Editing a minibinder against the major tail protein

The target is the major tail protein.

Target sequence: MKDYTYTIEVKGKTKKKTVLTFFYKGEKFGTRTSTKPPEAFEAYAVVEEPGQAPGILAVGKIKTCEQNTREMNNFYSRTGRQEKAFTILLK

Starting minibinder sequence: SFDLENINLDDLSKKELKELRKEIKAMARELAAKAGIENPSDDEAHSVVNGALDEARAKGDKDGDRKLRALLDTLFYVERQEKRSQ

Modelled complex:
């Protein structure tokens, strides 16, 4: 999705942390901090609702993000909700 | 307690995940009880939290929006981990 951008930073000297920051149309909408190195993160999953800031459902491996996306869209469909989830690659 | 807005849930130890599951399930049950549901199914719990999120958004409560989104995402995560362990 061209409107979604992100940054990845490693912070700390002794106890290193990976900080991912997520933006939609240039506005920050989420942050995740992890002890895993940046290479561990392949994708993230977001949820959108018209007129609302997006949310972060998952960040990590592609399969995890795709499974979360599928399961949330199934929930939205069977409950008549308008939200839509999708997976974005971190490349 | 957990900083749901900023934590990567995949980093949690087994002990932390167990405590998170208990805390999150209790929060969802409280919301469900206010809606008259004593023992919510997974879908009922999700629907109640989504309803609370919809209300926060209708009121322009940005703090509530952010917190309830985090709660909803976490509720789904812990329920998935519970099913995998069965």
């Amino acid at each position: 999705m061209k409107d979604y951008t992100y940054t990845i930073e490693v912070k700390g000297k002794t106890k290193k942390k990976t900080v991912l920051t997520f933006f939609y149309k240039g506005e920050k909408f989420g942050t995740r901090t992890s002890t895993k190195p940046p290479e561990a993160f392949e994708a993230y999953a977001v949820v959108e609702e018209p007129g609302q800031a997006p949310g972060i459902l998952a960040v990590g491996k592609i399969k995890t993000c795709e499974q979360n996306t599928r399961e949330m869209n199934n929930f939205y469909s069977r409950t008549g909700r308008q939200e839509k989830a999708f997976t974005i690659l971190l490349k | 307690s957990f900083d749901l807005e900023n934590i990567n849930l995949d980093d949690l130890s087994k002990k932390e995940l167990k405590e998170l599951r208990k805390e999150i399930k209790a929060m969802a049950r409280e919301l469900a009880a206010k809606a008259g549901i004593e023992n919510p199914s997974d879908d009922e719990a999700h629907s109640v939290v989504n309803g609370a999120l919809d209300e926060a958004r209708a009121k322009g409560d940005k703090d509530g929006d952010r917190k309830l989104r985090a709660l909803l995402d976490t509720l789904f995560y812990v329920e998935r981990q519970e099913k995998r362990s069965q």

All structures and all rises and falls in binding described here are computational predictions, untested by experiment.

The first variant is E5Y/R57I. In the starting binder, loop residue Glu5 hydrogen bonds through its backbone to target Arg32, while Arg57 in helix 2 forms a salt bridge with target Glu49 and rests against target Gln52. Computed binding goes down, and the starting design remains the incumbent, the best design so far. The variant cannot be placed reliably on the target, so there are no new contacts to interpret, and neither edit can be singled out.

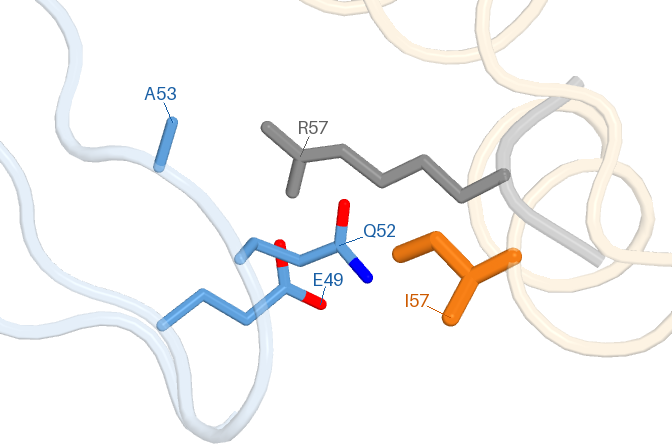
R57I near target Glu49, Gln52 and Ala53, with the old side chain in gray, the new one in orange and target residues in blue. Throughout, dashed lines are the polar contacts of just the one model drawn; the text goes by what most predictions agree on, which may be fewer bonds.

D43E lengthens binder Asp43, a helix 2 residue that forms a salt bridge with target Arg78. Computed binding falls, and the edit is dropped. Again the model gives no trustworthy arrangement of the complex. Glutamate keeps the charge and adds only a methylene group, and the contacts offer no explanation for the loss.

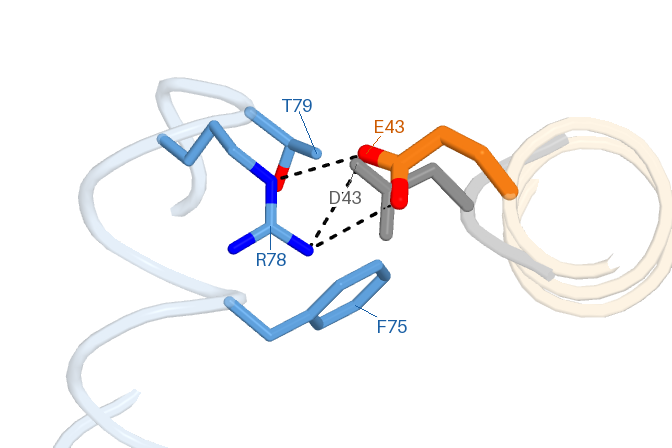
D43E beside target Phe75, Arg78 and Thr79.

D73Y changes binder Asp73 in helix 3, which lies against Leu57 on a target strand. Computed binding goes up sharply, and this variant becomes the incumbent. Tyr73 spreads across target Val47, Gly55, Ile56, Leu57 and Met72 and hydrogen bonds to target Glu49. In the binder's loop, Asn6 gains hydrogen bonds to target Thr31 and Thr33, and Asn8 gains a bond to target Ser34. A short carboxylate is costly to strip of water, so the likely benefit is that a largely nonpolar patch now meets a more compatible side chain. This comparison cannot separate the value of adding the ring from that of removing the acid.

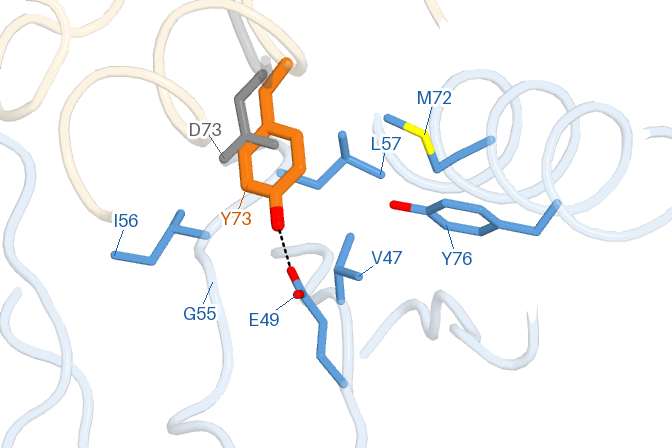
D73Y among target Val47, Glu49, Gly55, Ile56, Leu57 and Met72.

N50D/F76N alters two binder helices. Asn50 in helix 2 leans on and hydrogen bonds to target Arg81, and Phe76 in helix 3 sits against target Met72 and Phe75. With this pair, computed binding goes down, so neither edit is kept. Asp50 forms a salt bridge with target Arg81 but also approaches the like charge of target Glu83. Asn76 hydrogen bonds to target Asn68 and still touches Met72, but no longer reaches Phe75. Charge repulsion, lost aromatic packing or both could be responsible.

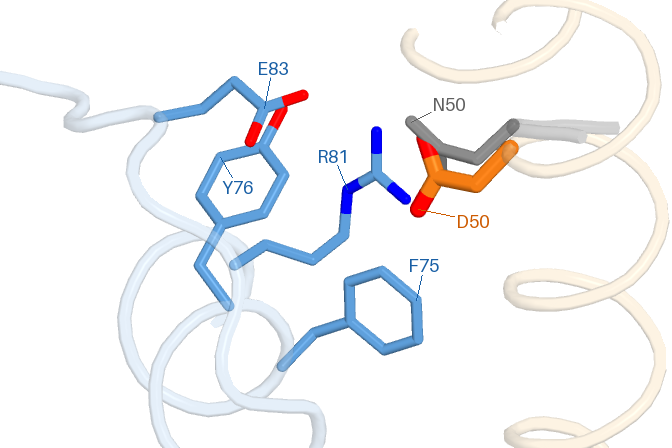
N50D with target Phe75, Tyr76, Arg81 and Glu83.

D11L replaces a binder loop aspartate that touches and hydrogen bonds to target Ser34, bonds to the backbone of target Thr35 and pairs with target Lys36. The result is a large drop in computed binding, and Asp11 stays. Leucine lies against Thr35 and Lys36 but can make none of those polar interactions. Nearby, binder Asn6 and Asn8 each lose a hydrogen bond to target Thr33, which suggests that the aspartate helps hold this whole stretch of loop against the target strand.

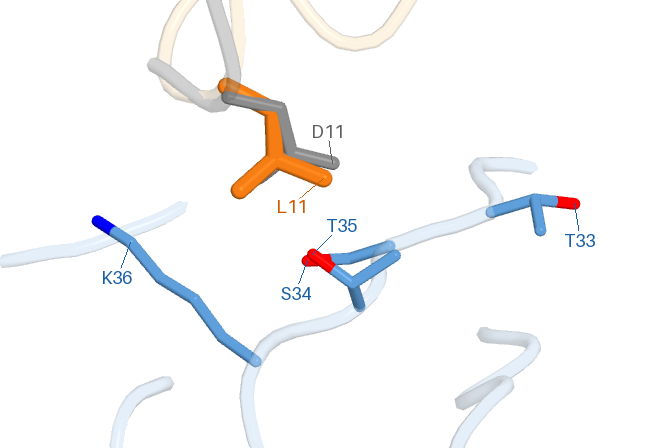
D11L alongside target Thr33, Ser34, Thr35 and Lys36.

D43E/N50E puts glutamate at two helix 2 positions, where binder Asp43 pairs with target Arg78 and binder Asn50 hydrogen bonds to target Arg81. Computed binding is essentially unchanged, and the incumbent stands. Glu43 makes no lasting contact, while Glu50 touches target Phe75 and forms a salt bridge with Arg81. Binder His46 loses its own contact with Phe75. Gains and losses may cancel here. D43E alone lowered computed binding, but that was before Tyr73 was present, so we cannot conclude that Glu50 compensates for it.

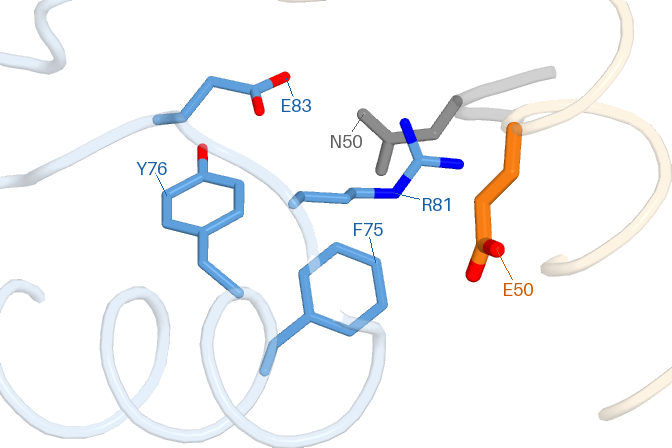
N50E facing target Phe75, Tyr76, Arg81 and Glu83.

N8V edits the binder loop, where Asn8 makes a backbone-to-backbone hydrogen bond with target Thr33 and both touches and hydrogen bonds to target Ser34. Computed binding rises, and Val8 joins Tyr73 in the incumbent. The valine nestles against target Arg32, Ser34 and Phe41, and binder Asn50 picks up contact with target Phe75. The old hydrogen bonds at position 8 disappear, along with some elsewhere. Probably the small branched side chain gains more by covering nonpolar surface than those bonds were worth, since exposed polar groups can also bond to water.

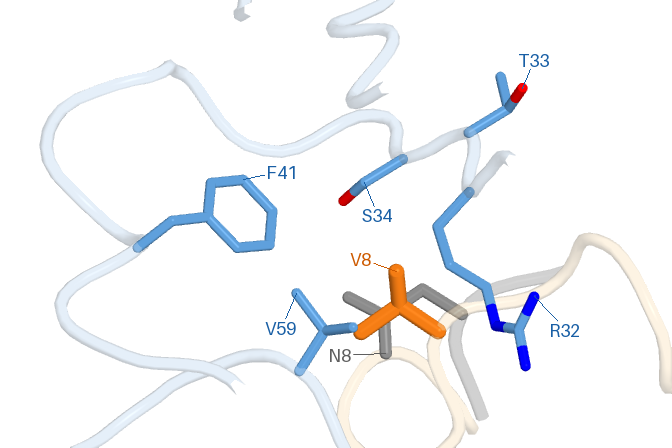
N8V with target Arg32, Thr33, Ser34, Phe41 and Val59.

L53K/D65S changes binder Leu53 in helix 2, which has no persistent target contact, and Asp65 in helix 3, which only grazes target Gln52. Computed binding goes up, and both edits are carried forward. Lys53 forms salt bridges with target Glu49 and Glu83, although it also comes near the positive target Arg81. Ser65 is as marginal to the interface as the aspartate was. The contacts point to the lysine meeting an acidic patch as the likelier cause, but the paired edit alone cannot establish that.

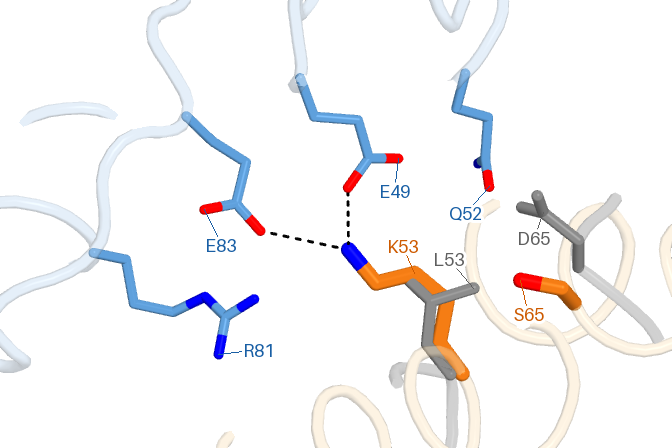
L53K/D65S with target Glu49, Gln52, Arg81 and Glu83.

N50R places a long cation where binder Asn50 now rests on target Phe75. This time computed binding goes down, and the asparagine is retained. Arg50 pairs with target Glu83 but presses against the like-charged target Arg81. Binder Lys53 loses its bridge to Glu83, and binder Asp43 and His46 lose their contacts with target Arg78 and Phe75, respectively. The arginine seems to compete for a partner that is already engaged while unsettling its neighbors on helix 2.

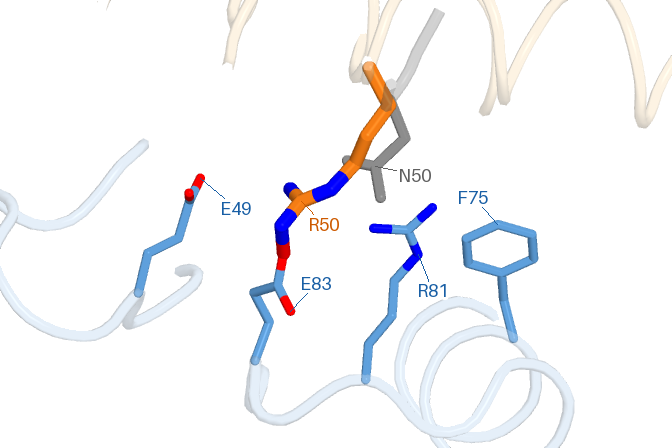
N50R near target Glu49, Phe75, Arg81 and Glu83.

Y73K swaps out the binder tyrosine that covers target Val47, Gly55, Ile56, Leu57 and Met72. Computed binding holds about level, and the incumbent keeps Tyr73. Lys73 lies along target Leu57 and hydrogen bonds to its backbone, despite the nearby positive charge of target Arg32. Binder Arg57 and Lys62 also gain bonds to the backbone of target Pro50 and Gly51. An aromatic ring is therefore not essential in this setting. Much of the earlier gain may have come from replacing a short acid with a longer side chain that offers both nonpolar surface and a polar tip.

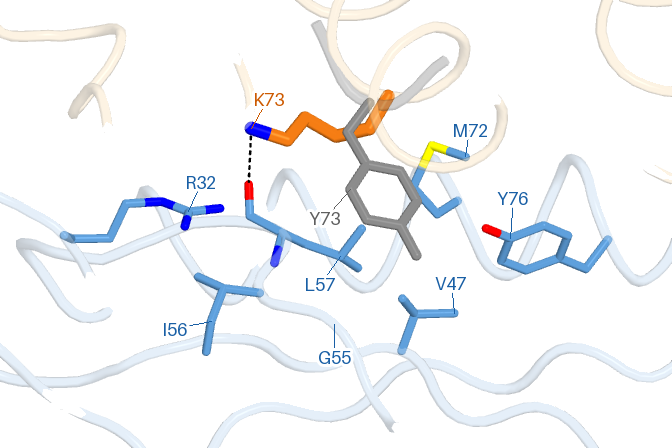
Y73K among target Arg32, Val47, Gly55, Ile56, Leu57 and Met72.

D10S concerns binder Asp10, a loop residue that just brushes target Lys36 and Thr64. There is no appreciable change in computed binding, and the edit is not adopted. Ser10 hydrogen bonds to Lys36 through both backbone and side chain. Bonds to a flexible lysine may simply be worth about as much as the bonds to water that they replace.

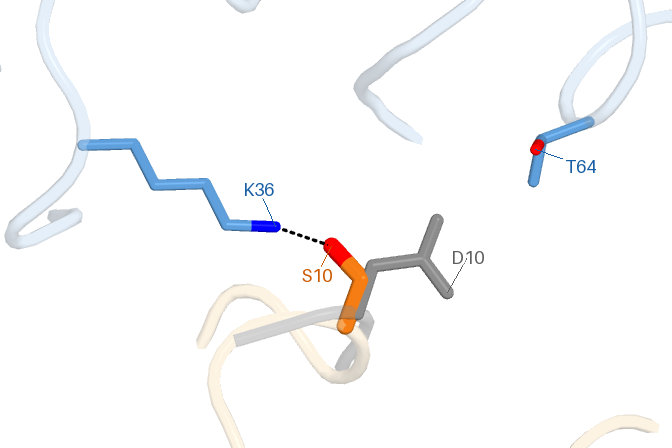
D10S beside target Lys36 and Thr64.

R57E reverses the charge of binder Arg57, which pairs with target Glu49 and touches and hydrogen bonds to target Gln52. Computed binding stays about where it was, and Arg57 remains. Glu57 still lies on Gln52 but now faces Glu49 as a like charge. The original salt bridge apparently contributes little, perhaps because binder Lys53 and Arg69 also engage that glutamate. This cautions against blaming the E5Y/R57I result on the lost charge, although the background has changed since then.

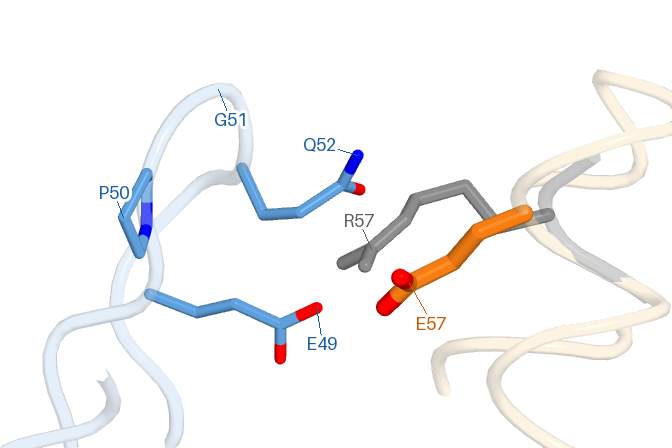
R57E next to target Glu49, Pro50, Gly51 and Gln52.

R80Y edits binder helix 3, where Arg80 lies against target Gln67 and Glu71, forms a salt bridge with the latter and hydrogen bonds to target Asn68. Computed binding neither rises nor falls appreciably, so the incumbent is unchanged. Tyr80 keeps only the contact with Gln67, and binder Arg84 loses its hydrogen bond to that residue. The thinner contacts do not explain the level outcome, unless these polar interactions add little net stability.

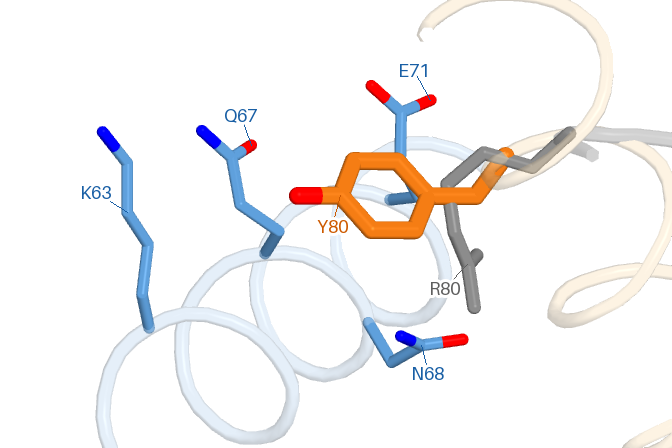
R80Y with target Lys63, Gln67, Asn68 and Glu71.

L72W enlarges binder Leu72, a helix 3 residue in contact with target Met72. Computed binding goes down, and leucine is kept. Trp72 reaches target Met72, Phe75 and Tyr76, while binder Arg80 loses its hydrogen bond to target Asn68. That bond also vanished in R80Y without a penalty, so it is an unlikely explanation. The bulky ring may instead strain the fit between the helices, even as it touches more of the target.

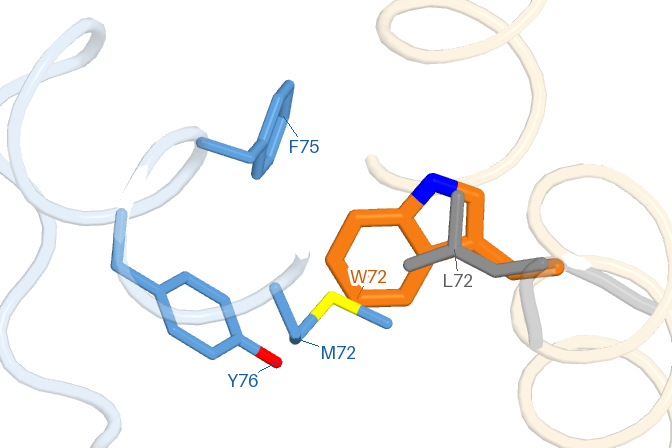
L72W against target Met72, Phe75 and Tyr76.

R69Y replaces binder Arg69 in helix 3. In the incumbent, this arginine forms a salt bridge with target Glu49, rests on target Gln52 and hydrogen bonds to the backbone of target Ala53 and Pro54. Computed binding falls steeply, and the edit is discarded. Tyr69 retains only a hydrogen bond to Glu49. A guanidinium group can complement an acid while donating bonds to backbone carbonyls, and a neutral, rigid phenol probably cannot serve this target loop in the same way.

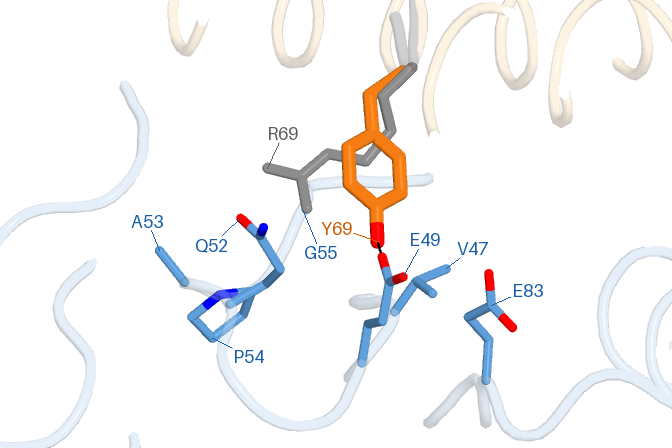
R69Y near target Glu49, Gln52, Ala53 and Pro54.

R69T puts a small polar residue in place of the same binder arginine, with its links to target Glu49, Gln52, Ala53 and Pro54. Computed binding goes down, and Arg69 stays. Thr69 manages only a hydrogen bond to Gln52. Since both a large and a small replacement lose ground, crowding alone is a poor explanation. The likely common cause is the loss of arginine's charge and its reach to the target backbone.

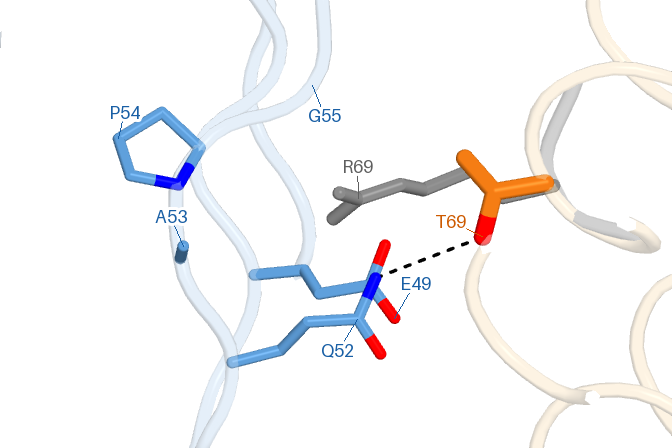
R69T with target Glu49, Gln52, Ala53, Pro54 and Gly55.

S65D restores the starting residue at binder position 65, where serine makes only glancing contact with target Gln52. Computed binding is much the same, and the incumbent keeps Ser65. The aspartate likewise hardly reaches Gln52. Because Lys53 is still present, this variant separates the edits of L53K/D65S and indicates that L53K supplied that gain.

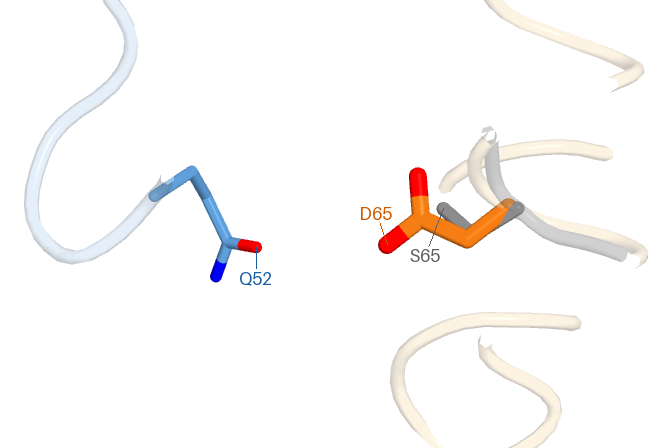
S65D beside target Gln52.

I7V/K53Y trims binder loop residue Ile7, whose backbone hydrogen bonds to target Arg32, and replaces binder Lys53, which bridges target Glu49 and Glu83. Computed binding shows no clear shift, and neither edit is taken up. Val7 preserves the backbone bond. Tyr53 lies against Glu49 and hydrogen bonds to it, and it brings no positive charge near target Arg81. Unless the edits offset each other, position 53 may mainly need a long side chain with a donor that reaches Glu49, something the original leucine lacked.

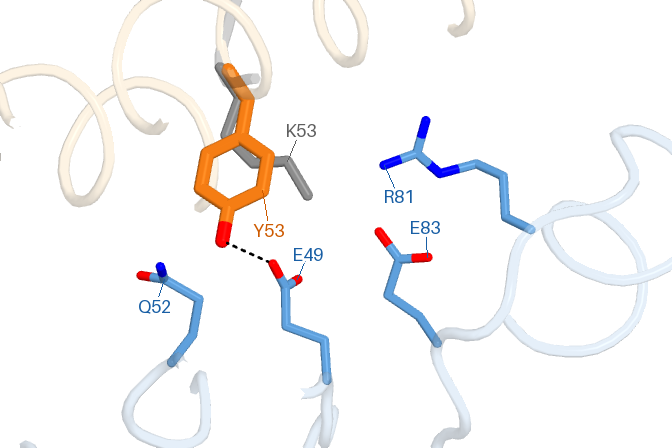
K53Y among target Glu49, Gln52, Arg81 and Glu83.

I7D/D10F changes two binder loop residues: Ile7, with its backbone bond to target Arg32, and Asp10, which skims target Lys36 and Thr64. Computed binding goes down by a wide margin, and the incumbent stands. Phe10 finds contacts with target Lys36, Ala40, Phe41 and Lys61, but Asp7 loses the backbone bond and scarcely meets target Arg32 and Thr33. Binder Asn6 also loses a hydrogen bond to Thr33, and binder Asp11 loses its salt bridge with Lys36. The loop appears to be pulled out of position, and either edit could be the cause.

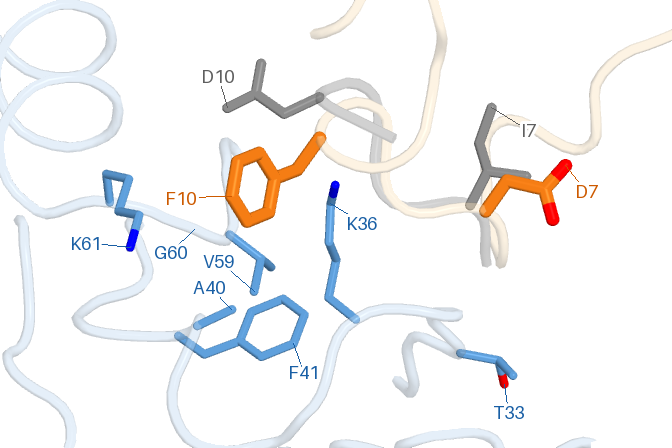
I7D/D10F with target Thr33, Lys36, Ala40, Phe41 and Lys61.

The best design overall carries N8V/L53K/D65S/D73Y. Its computed binding is far above that of the starting design, and its interface is predicted with confidence.

Final minibinder sequence: SFDLENIVLDDLSKKELKELRKEIKAMARELAAKAGIENPSDDEAHSVVNGAKDEARAKGDKDGSRKLRALLYTLFYVERQEKRSQ

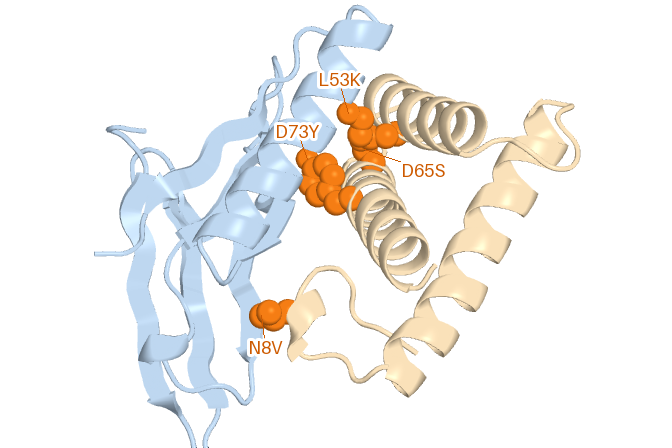
The whole final complex, with the target in pale blue, the binder in pale orange and side chains that differ from the start as orange spheres.

Against this target, the predictions favor a binder loop that runs along target residues Thr31 to Lys36. Binder positions 5 to 7 supply backbone hydrogen bonds, position 8 does well with a small hydrophobic side chain such as valine facing target Phe41, and position 11 favors an aspartate that engages target Ser34 and Lys36.

On the binder helices, the predictions favor arginine at 69 to meet target Glu49 and the neighboring loop backbone. Position 73 suits a longer side chain over target Leu57, with tyrosine far ahead of aspartate and lysine about equal to tyrosine. Position 53 benefits from a lysine reaching the acidic patch at target Glu49 and Glu83, and tyrosine may serve as well. Binder Leu72 and Phe76 cover the nonpolar surface around target Met72 and Phe75, although Phe76 was never edited alone. Binder positions 10, 57, 65 and 80 each tolerate the single edit tried there.

The changes to avoid, by these predictions, are leucine at binder position 11, a return to aspartate at 73, loss of the arginine at 69, tryptophan at 72, and arginine at 50 beside target Arg81. The pairs E5Y/R57I, N50D/F76N and especially I7D/D10F are also disfavored, and glutamate at 43 shows no benefit. Added contact is not enough by itself: the favored designs keep the binder loop seated and Arg69 engaged while matching each side chain to the target surface it faces.